# Editing a minibinder against NimR

The binder covered a largely helical surface of NimR, an HTH-type transcriptional regulator from Thermodesulfobacteriota, along with neighboring loops. The structures and binding effects described here were all computed, and none was observed experimentally.

Target sequence: MDVILDMIQALDTAPLQLPVPQDERLLKITAHIIQNPACQRRLDEWGHIIGATSRTLTRLFHKETGMSFSQWRQQARLLEALRQLACGESVTSVAMNLGYDSVSAFVAMFRKNLGSTPGQYFNSPPYK

Starting binder, 88 residues: SDNIKKLLKAILKIMEEQGSSPDAIELMKKIIEAKSEEEAFELLKELIKKHPKVVYLIMSAMAQFGAKSKKNRKFAKKFYKVIDEAKQ

In silico complex, binder last:
Amino acid sequence: MDVILDMIQALDTAPLQLPVPQDERLLKITAHIIQNPACQRRLDEWGHIIGATSRTLTRLFHKETGMSFSQWRQQARLLEALRQLACGESVTSVAMNLGYDSVSAFVAMFRKNLGSTPGQYFNSPPYK
Amino acid sequence: SDNIKKLLKAILKIMEEQGSSPDAIELMKKIIEAKSEEEAFELLKELIKKHPKVVYLIMSAMAQFGAKSKKNRKFAKKFYKVIDEAKQ
């Protein structure tokens, strides 16, 4: 029972959730970010492409996902980082693949959200 | 093992609550009931190929699970590798 409660609580933890919006315009934006995690396009630029104001997209993003576009993108990048690291990509390659200008910026973001460096996250503590 | 089955059942419950397709739900049930790890991972690859939207639920669940302990991270790593293989 305690293990099941831990799993349920883990699934409810907000910092690593990636809620999928239902609005068709938001779906196009989120699908693009998922397929192109390095994308730097701002929400106002998305507004020109999709045919909506940035104010409308900002409001809908928060309403449907509970977070800002920038927060949502950071969460998507974090999830993709975990997949790439688990599959053997170097920290440098992961940072570049996710659109970070520096490895230090990526490491700081990763450590802030996950409490461990990207280099050590999947590596055993016995190395020390 | 028992911890993986409990996690998969939690994922299935979320899939049912979010209205995932009946085919995706049936595949997840087969994964939970698989007799071997190899069978479970082959079914997981099929689920990912047929229902790619489920991938982000699985990745989110694995990330939350791995954040709780280093032992959980070792386990989650196997899922990430299966996801990567299914995309080829």

Every edit was made in the binder, on the best design so far. Three-letter residue names belong to the target unless marked as the binder's.

## Lysine 70 to arginine

This helix 5 lysine only grazed Pro125. The edit was predicted to be neutral for binding and was not kept. Arginine made no lasting contact, suggesting that the position contributed little.

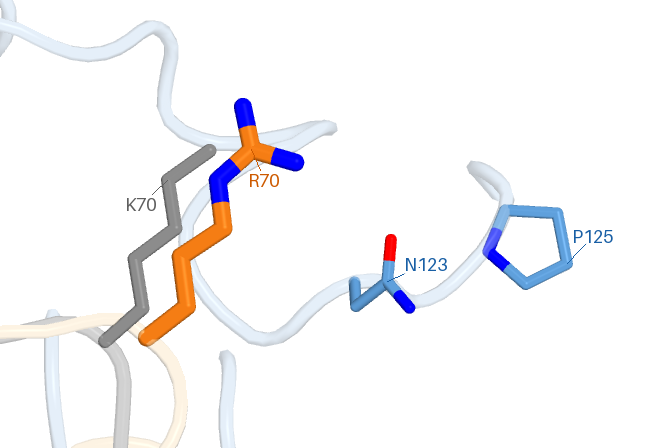
Lysine 70 to arginine near Asn123 and Pro125, with the old side chain gray, the new one orange and target residues blue. Dashes in these pictures mark polar contacts in a single prediction; some don't hold up in repeat predictions, and the text doesn't count them.

## Methionine 28 to isoleucine, tyrosine 56 to proline, tyrosine 80 to phenylalanine

Methionine 28 had no stable target contact. Tyrosine 56, in helix 4, rested against Leu18 and Ile34, and tyrosine 80, in helix 5, against Leu82, Arg83, Ala86 and Phe122.

The prediction classed this mutant as affinity-reducing, and it was dropped. Phenylalanine kept the same partners, but proline lost Leu18 and only skimmed Ile34. Being short and disruptive to helices, proline was the likeliest cause.

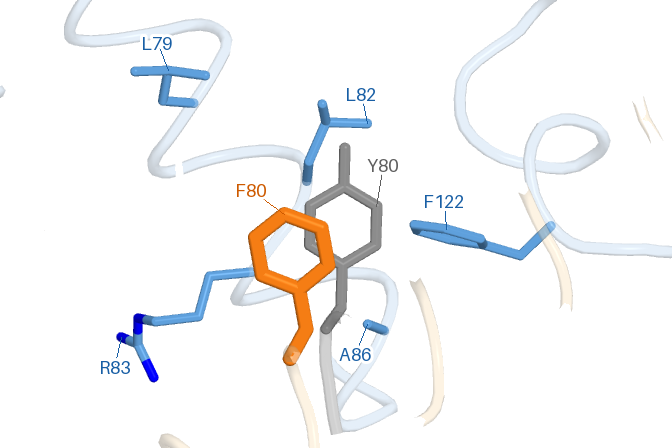
Tyrosine 80 to phenylalanine among Leu82, Arg83, Ala86 and Phe122.

## Asparagine 3 to arginine, tyrosine 56 to phenylalanine

Asparagine 3, in helix 1, made no regular target contact, while tyrosine 56 lay against Leu18 and Ile34. Following these edits, the target was predicted to be bound far worse than by the best design so far. The discarded mutant could not be placed reliably, leaving no contacts to explain the loss.

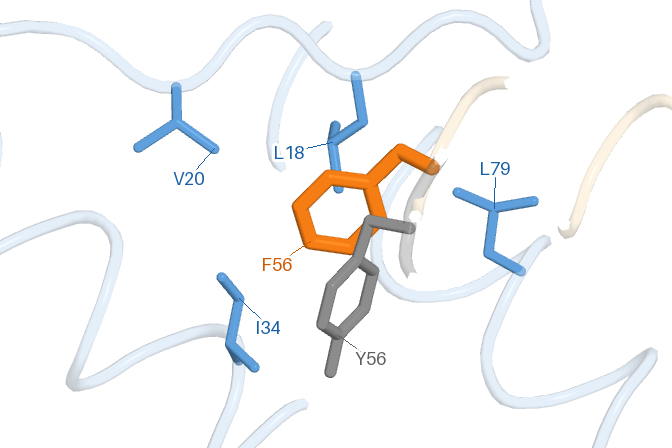
Tyrosine 56 to phenylalanine near Leu18, Ile34 and Leu79.

## Leucine 7 to tryptophan, phenylalanine 65 to valine, lysine 81 to leucine

Leucine 7 and phenylalanine 65 both met Met7, and lysine 81 brushed Ala86 and Cys87. Once the edits were introduced, the modelled interaction weakened, and they were set aside.

Tryptophan and valine still met Met7, and leucine settled against Cys87. Other binder residues picked up Met7 and Leu11, but the binder's Gln64 lost its packing on Leu11 and its Arg73 lost Phe122. Resizing the side chains around Met7 may have disturbed the wider fit.

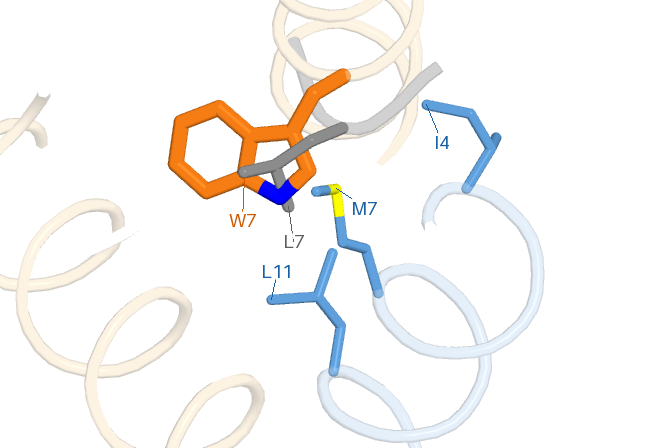
Leucine 7 to tryptophan beside Ile4, Met7 and Leu11.

## Glutamine 18 to asparagine, tyrosine 56 to methionine

Glutamine 18, in helix 1, lacked a stable target contact, whereas tyrosine 56 covered Leu18 and Ile34. With these edits, the predicted hold on the target tightened, and the mutant became the best design so far.

Methionine retained both partners and also reached Leu79, while asparagine stayed uninvolved. A flexible nonpolar chain probably followed this hydrophobic patch better than a rigid ring, although the edits were not tested separately.

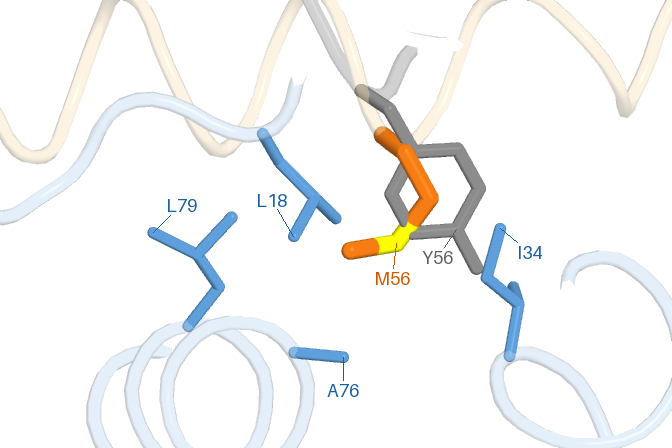
Tyrosine 56 to methionine among Leu18, Ile34, Ala76 and Leu79.

## Lysine 74 to glutamine, tyrosine 80 to phenylalanine, lysine 81 to isoleucine

In helix 5, lysine 74 had no lasting contact, tyrosine 80 met Leu82, Arg83, Ala86 and Phe122, and lysine 81 grazed Ala86 and Cys87. The combination was predicted to be favorable for binding and was carried forward.

Glutamine hydrogen-bonded to the backbone of Phe122, the other two positions kept their partners, and the binder's Ala10 lost Met7. The new bond may have helped, as may a more hydrophobic face on the helix.

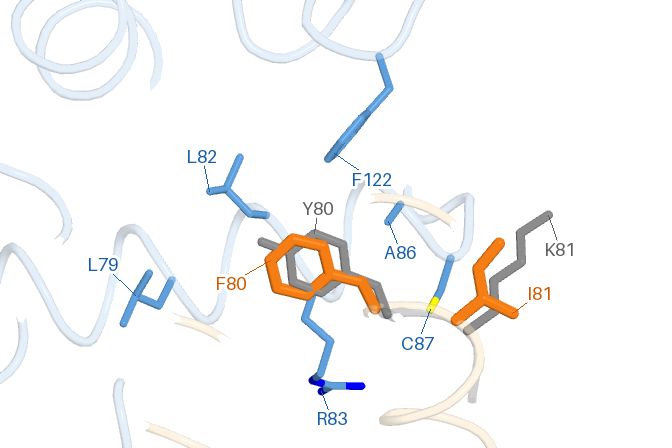
Tyrosine 80 to phenylalanine and lysine 81 to isoleucine near Leu82, Arg83, Ala86, Cys87 and Phe122.

## Methionine 59 to glutamine

This helix 4 methionine nestled against Leu79 and Arg83. The edit was computed to be affinity-reducing and was rejected. Glutamine scarcely reached either residue, and the binder's Met56 lost Leu79. Despite its similar length, a polar amide apparently could not replace the nonpolar packing.

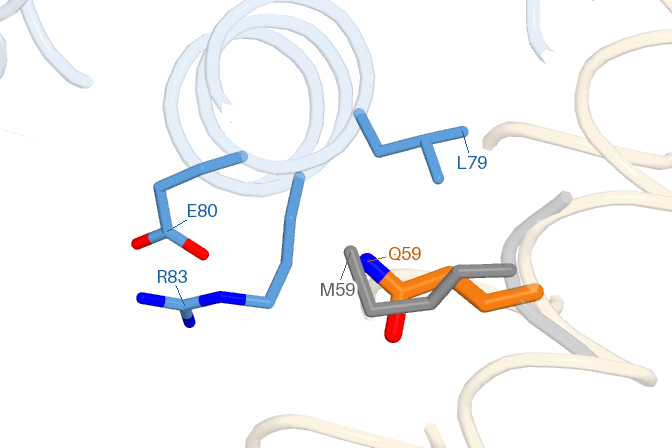
Methionine 59 to glutamine beside Leu79, Glu80 and Arg83.

## Glutamine 64 to leucine, arginine 73 to phenylalanine

Glutamine 64, in helix 4, leaned on Leu16. Arginine 73, in helix 5, lay against Tyr121 and Phe122 and hydrogen-bonded to the Tyr121 backbone.

The mutant was expected to bind far worse than the best design so far and was abandoned. No dependable pose emerged. Neither new side chain can hydrogen-bond as the old ones could, which may have mattered.

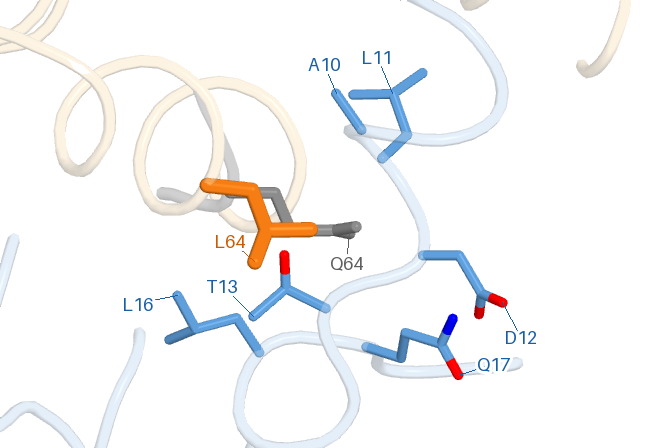
Glutamine 64 to leucine, overlaid on the earlier pose, near Thr13, Leu16 and Gln17.

## Serine 60 to glutamate, lysine 77 to glutamate, isoleucine 83 to threonine

Serine 60, in helix 4, hydrogen-bonded to the Leu16 backbone. In helix 5, lysine 77 lay across Ala86 and Phe122, and isoleucine 83 brushed Arg83.

Once these edits were made, the predicted interaction weakened greatly, and none was kept. The pose was uncertain, but negative charges beside backbone and nonpolar groups may have been costly.

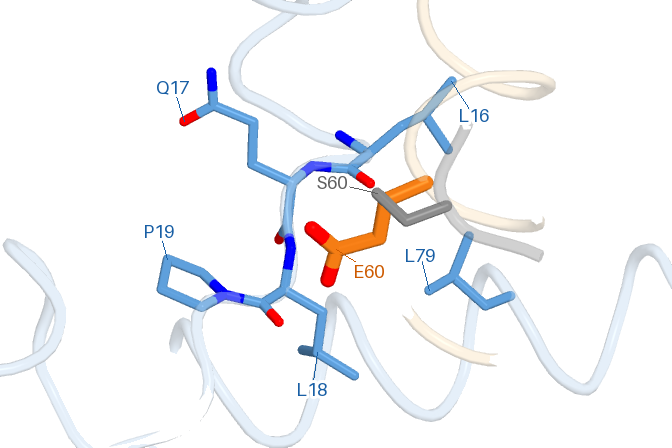
Serine 60 to glutamate, overlaid on the earlier pose, near Leu16, Gln17 and Leu18.

## Leucine 7 to methionine, alanine 63 to phenylalanine

Leucine 7 only skimmed Met7, while alanine 63, in helix 4, sat against Leu16. The modelled hold loosened sharply with these edits, and the mutant was dropped.

The binder moved, methionine grazed Thr13, and phenylalanine met Leu78, Leu79, Leu82 and Leu114. The binder's Ser60 lost its bond to Leu16. The ring was probably too bulky for the original fit, and its new contacts did not compensate.

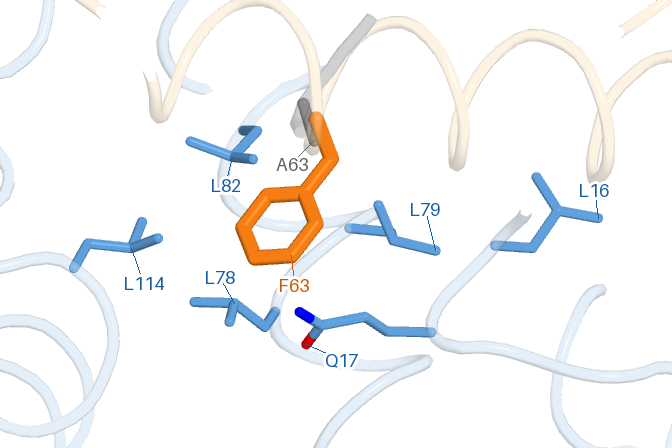
Alanine 63 to phenylalanine among Leu16, Leu78, Leu79, Leu82 and Leu114.

## Aspartate 84 to glycine

This helix 5 aspartate formed a salt bridge with Arg83 and rested on Cys87. The edit was predicted to be favorable for binding and was retained.

Glycine hardly met either residue, but the binder's Ile81 now packed against Ala86. Removing the side chain may have let the helix settle closer, outweighing the salt bridge. Such bridges often yield little because both charges must shed water.

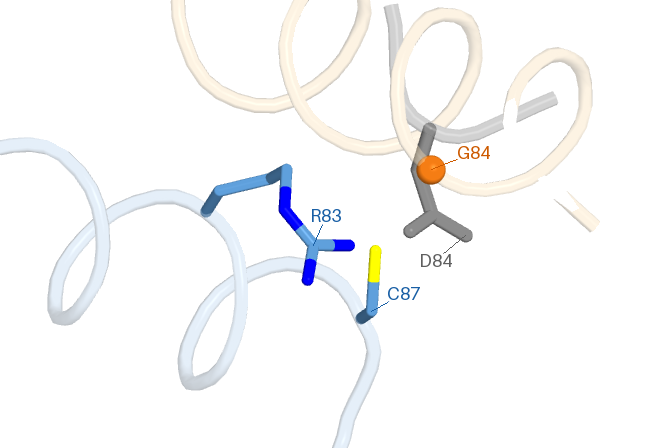
Aspartate 84 to glycine beside Arg83 and Cys87.

## Isoleucine 14 to alanine, phenylalanine 75 to leucine

Isoleucine 14, in helix 1, touched Ile4, and phenylalanine 75, in helix 5, had no regular target contact. The pair was computed to be affinity-enhancing, giving a new best design so far. Neither replacement kept contact with the target, so the interface did not explain the gain.

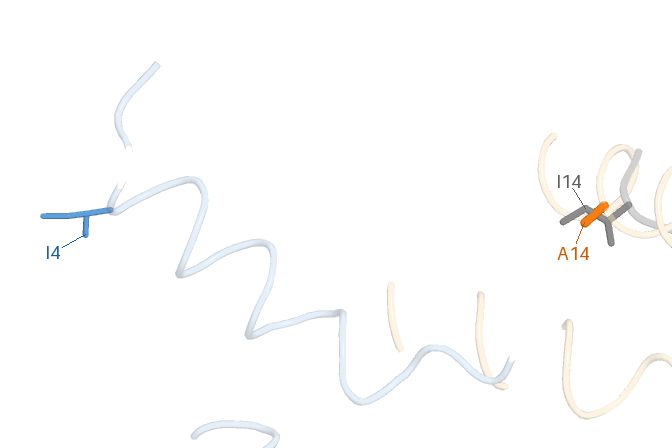
Isoleucine 14 to alanine near Ile4.

## Leucine 57 to glutamine, serine 60 to asparagine, alanine 67 to methionine

In helix 4, leucine 57 lacked a stable contact, serine 60 bonded to the Leu16 backbone, and alanine 67 grazed Thr13, Leu16 and Tyr121. Following the edits, predicted binding fell far below that of the best design so far, and they were discarded.

The binder shifted, bringing glutamine to Val20, asparagine to Leu18 and Leu79, and methionine to Leu114. Its Gln64 lost Thr13 and its Phe80 lost Ala86. Losing the serine's bond may have helped unseat it.

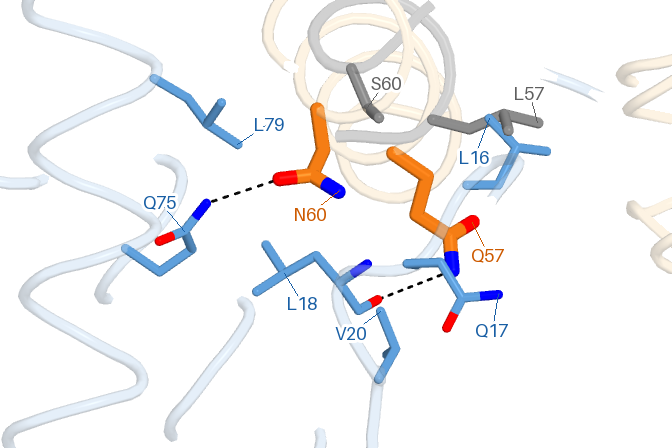
Serine 60 to asparagine and leucine 57 to glutamine near Leu16, Leu18, Val20 and Leu79, with the earlier binder overlaid on the new pose.

## Serine 20 to alanine, alanine 67 to methionine

Serine 20, in a loop, had no lasting contact, and alanine 67 brushed Thr13, Leu16 and Tyr121. The modelled interaction persisted at about the same strength, and the edits were not adopted.

In a shifted pose, methionine met Pro15, Leu16 and Leu114, while the binder's Gln64 lost Thr13 and Leu16. Gains and losses seemed to cancel.

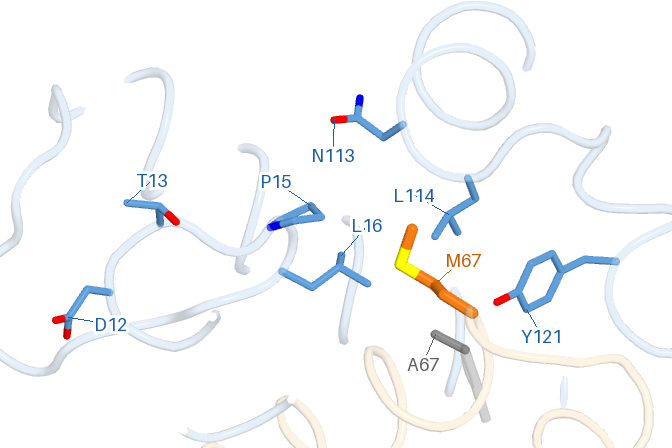
Alanine 67 to methionine near Thr13, Pro15, Leu16, Leu114 and Tyr121.

## Serine 20 to alanine, isoleucine 48 to valine

Neither the loop serine nor this helix 3 isoleucine engaged the target. The predicted hold was essentially unchanged, and the mutant was passed over. Both replacements also stayed out of the interface, which probably explained the result.

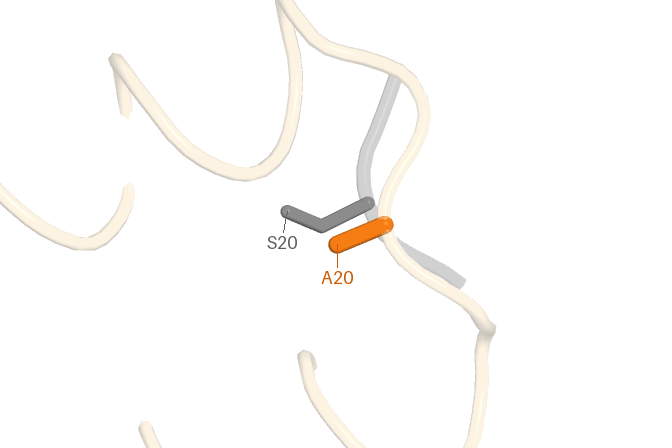
Serine 20 to alanine, with no target residue close enough to show.

## Alanine 24 to serine, serine 60 to asparagine

Alanine 24, in helix 2, had no stable contact, while serine 60 bonded to the Leu16 backbone. The pair was predicted to be unfavorable for binding and was rejected.

Asparagine only skimmed Leu16, Gln17, Leu18 and Leu79. The binder's Gln64 took over bonding to Leu16 but lost Thr13, and its Met56 lost Leu79. The larger side chain probably fitted this space poorly.

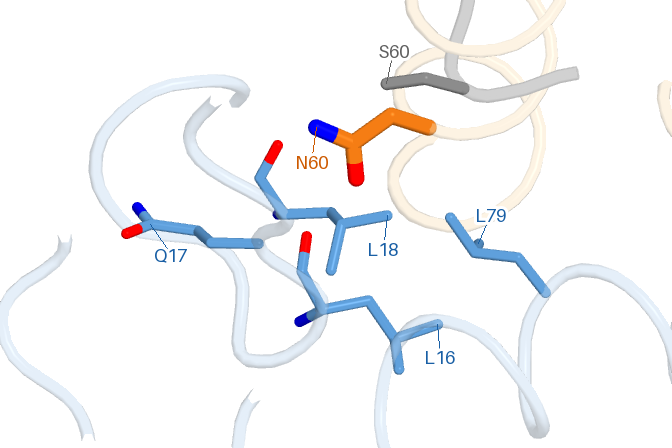
Serine 60 to asparagine beside Leu16, Gln17, Leu18 and Leu79.

## Leucine 57 to glutamine, glutamine 64 to asparagine

Leucine 57 made no regular contact, and glutamine 64 rested on Thr13 and Leu16. The prediction marked this mutant as strongly affinity-reducing, and it was dropped.

The binder slid, with asparagine meeting Ala10 and Ala14. The new glutamine and the binder's Lys53 reached Val20, while its Phe80 lost Ala86. The shorter amide may have been responsible, but glutamine 57 had also accompanied an earlier large predicted loss.

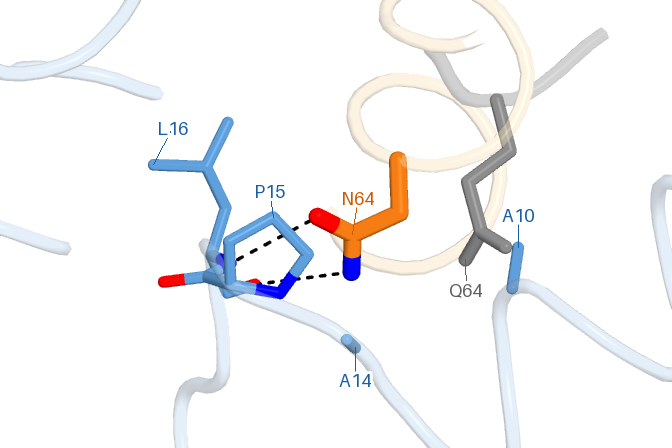
Glutamine 64 to asparagine near Ala10, Ala14 and Leu16, with the earlier binder overlaid on the new pose.

## Serine 60 to asparagine, lysine 87 to glutamine

Serine 60 bonded to the Leu16 backbone, and lysine 87, in helix 5, placed a positive charge near the similarly charged Arg83. The target was expected to be bound worse than by the best design so far, and neither edit was kept.

Glutamine removed the charge pairing, but the binder moved. Asparagine met Gln17 and Leu18 and bonded to the Leu18 backbone. The binder's Gln64 traded Thr13 for Ala14 and a bond to Leu16, and its Lys68 reached Ala10. Displacement probably outweighed any relief from repulsion.

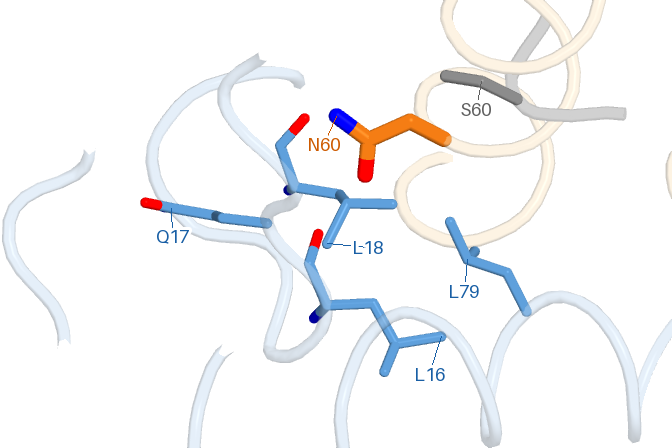
Serine 60 to asparagine near Leu16, Gln17 and Leu18.

## Lysine 70 to phenylalanine, arginine 73 to histidine

Lysine 70 had no lasting contact by this stage, while arginine 73 spanned Tyr121 and Phe122. Once the edits were introduced, the computed interaction weakened, and they were set aside.

Phenylalanine grazed Tyr121, and histidine packed against it and hydrogen-bonded to it but missed Phe122. The binder shifted, and its Gln64 lost Thr13 and Leu16. Arginine's reach probably suited the two rings better.

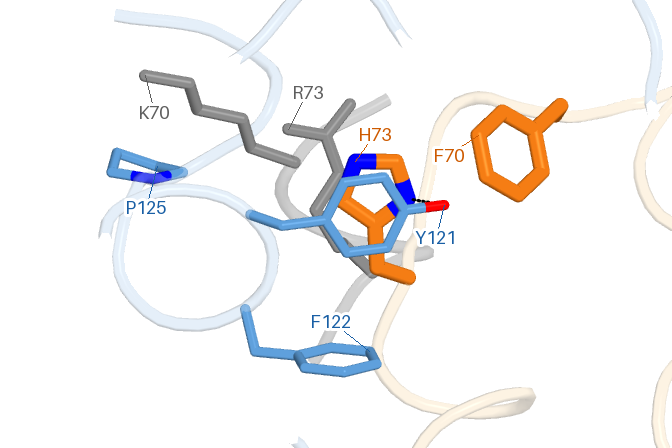
Arginine 73 to histidine and lysine 70 to phenylalanine near Tyr121, Phe122 and Pro125.

## The final design

The best design overall was the mutant that introduced alanine 14 and leucine 75. It also carried asparagine 18, methionine 56, glutamine 74, phenylalanine 80, isoleucine 81 and glycine 84. It was predicted to bind far better than the start, with a confidently modelled interface.

Final binder: SDNIKKLLKAILKAMEENGSSPDAIELMKKIIEAKSEEEAFELLKELIKKHPKVVMLIMSAMAQFGAKSKKNRQLAKKFFIVIGEAKQ

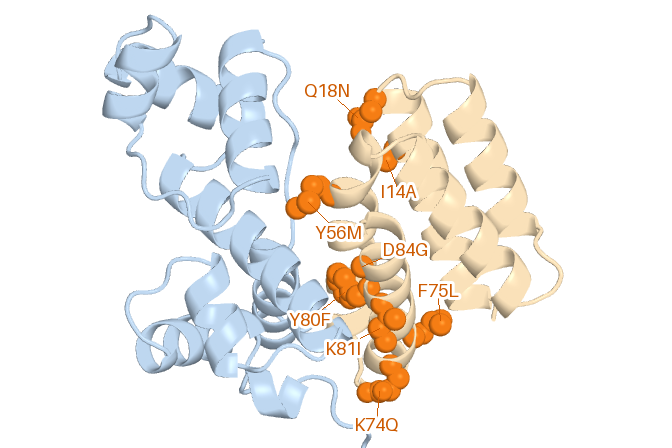
The final complex, with the target pale blue, the binder pale orange and side chains that differ from the start as orange spheres.

## What this target wants from a binder

Helices 4 and 5 carried the modelled interface. In helix 4, the predictions favored flexible, nonpolar methionines at 56 and 59, covering Leu18, Ile34, Leu79 and Arg83. Near Leu16, they favored a small hydrogen-bonding serine at 60, a compact alanine at 63 and glutamine at 64.

In helix 5, they favored long side chains at 73 and 77 against Tyr121, Phe122 and Ala86, and glutamine at 74, which finally bonded to the backbones of Phe122 and Asn123. Phenylalanine 80 supplied a ring among Leu82, Arg83, Ala86 and Phe122, with nonpolar isoleucine 81 against Ala86. At 84, glycine was preferred even to a salt bridge.

The predictions argued against a polar amide at 59 and, less certainly because those edits came in groups, against proline at 56, glutamine at 57, larger residues at 60 or 63, acidic residues at 77 and replacements at 64 or 73. New contacts that came with a displaced binder never improved predicted binding.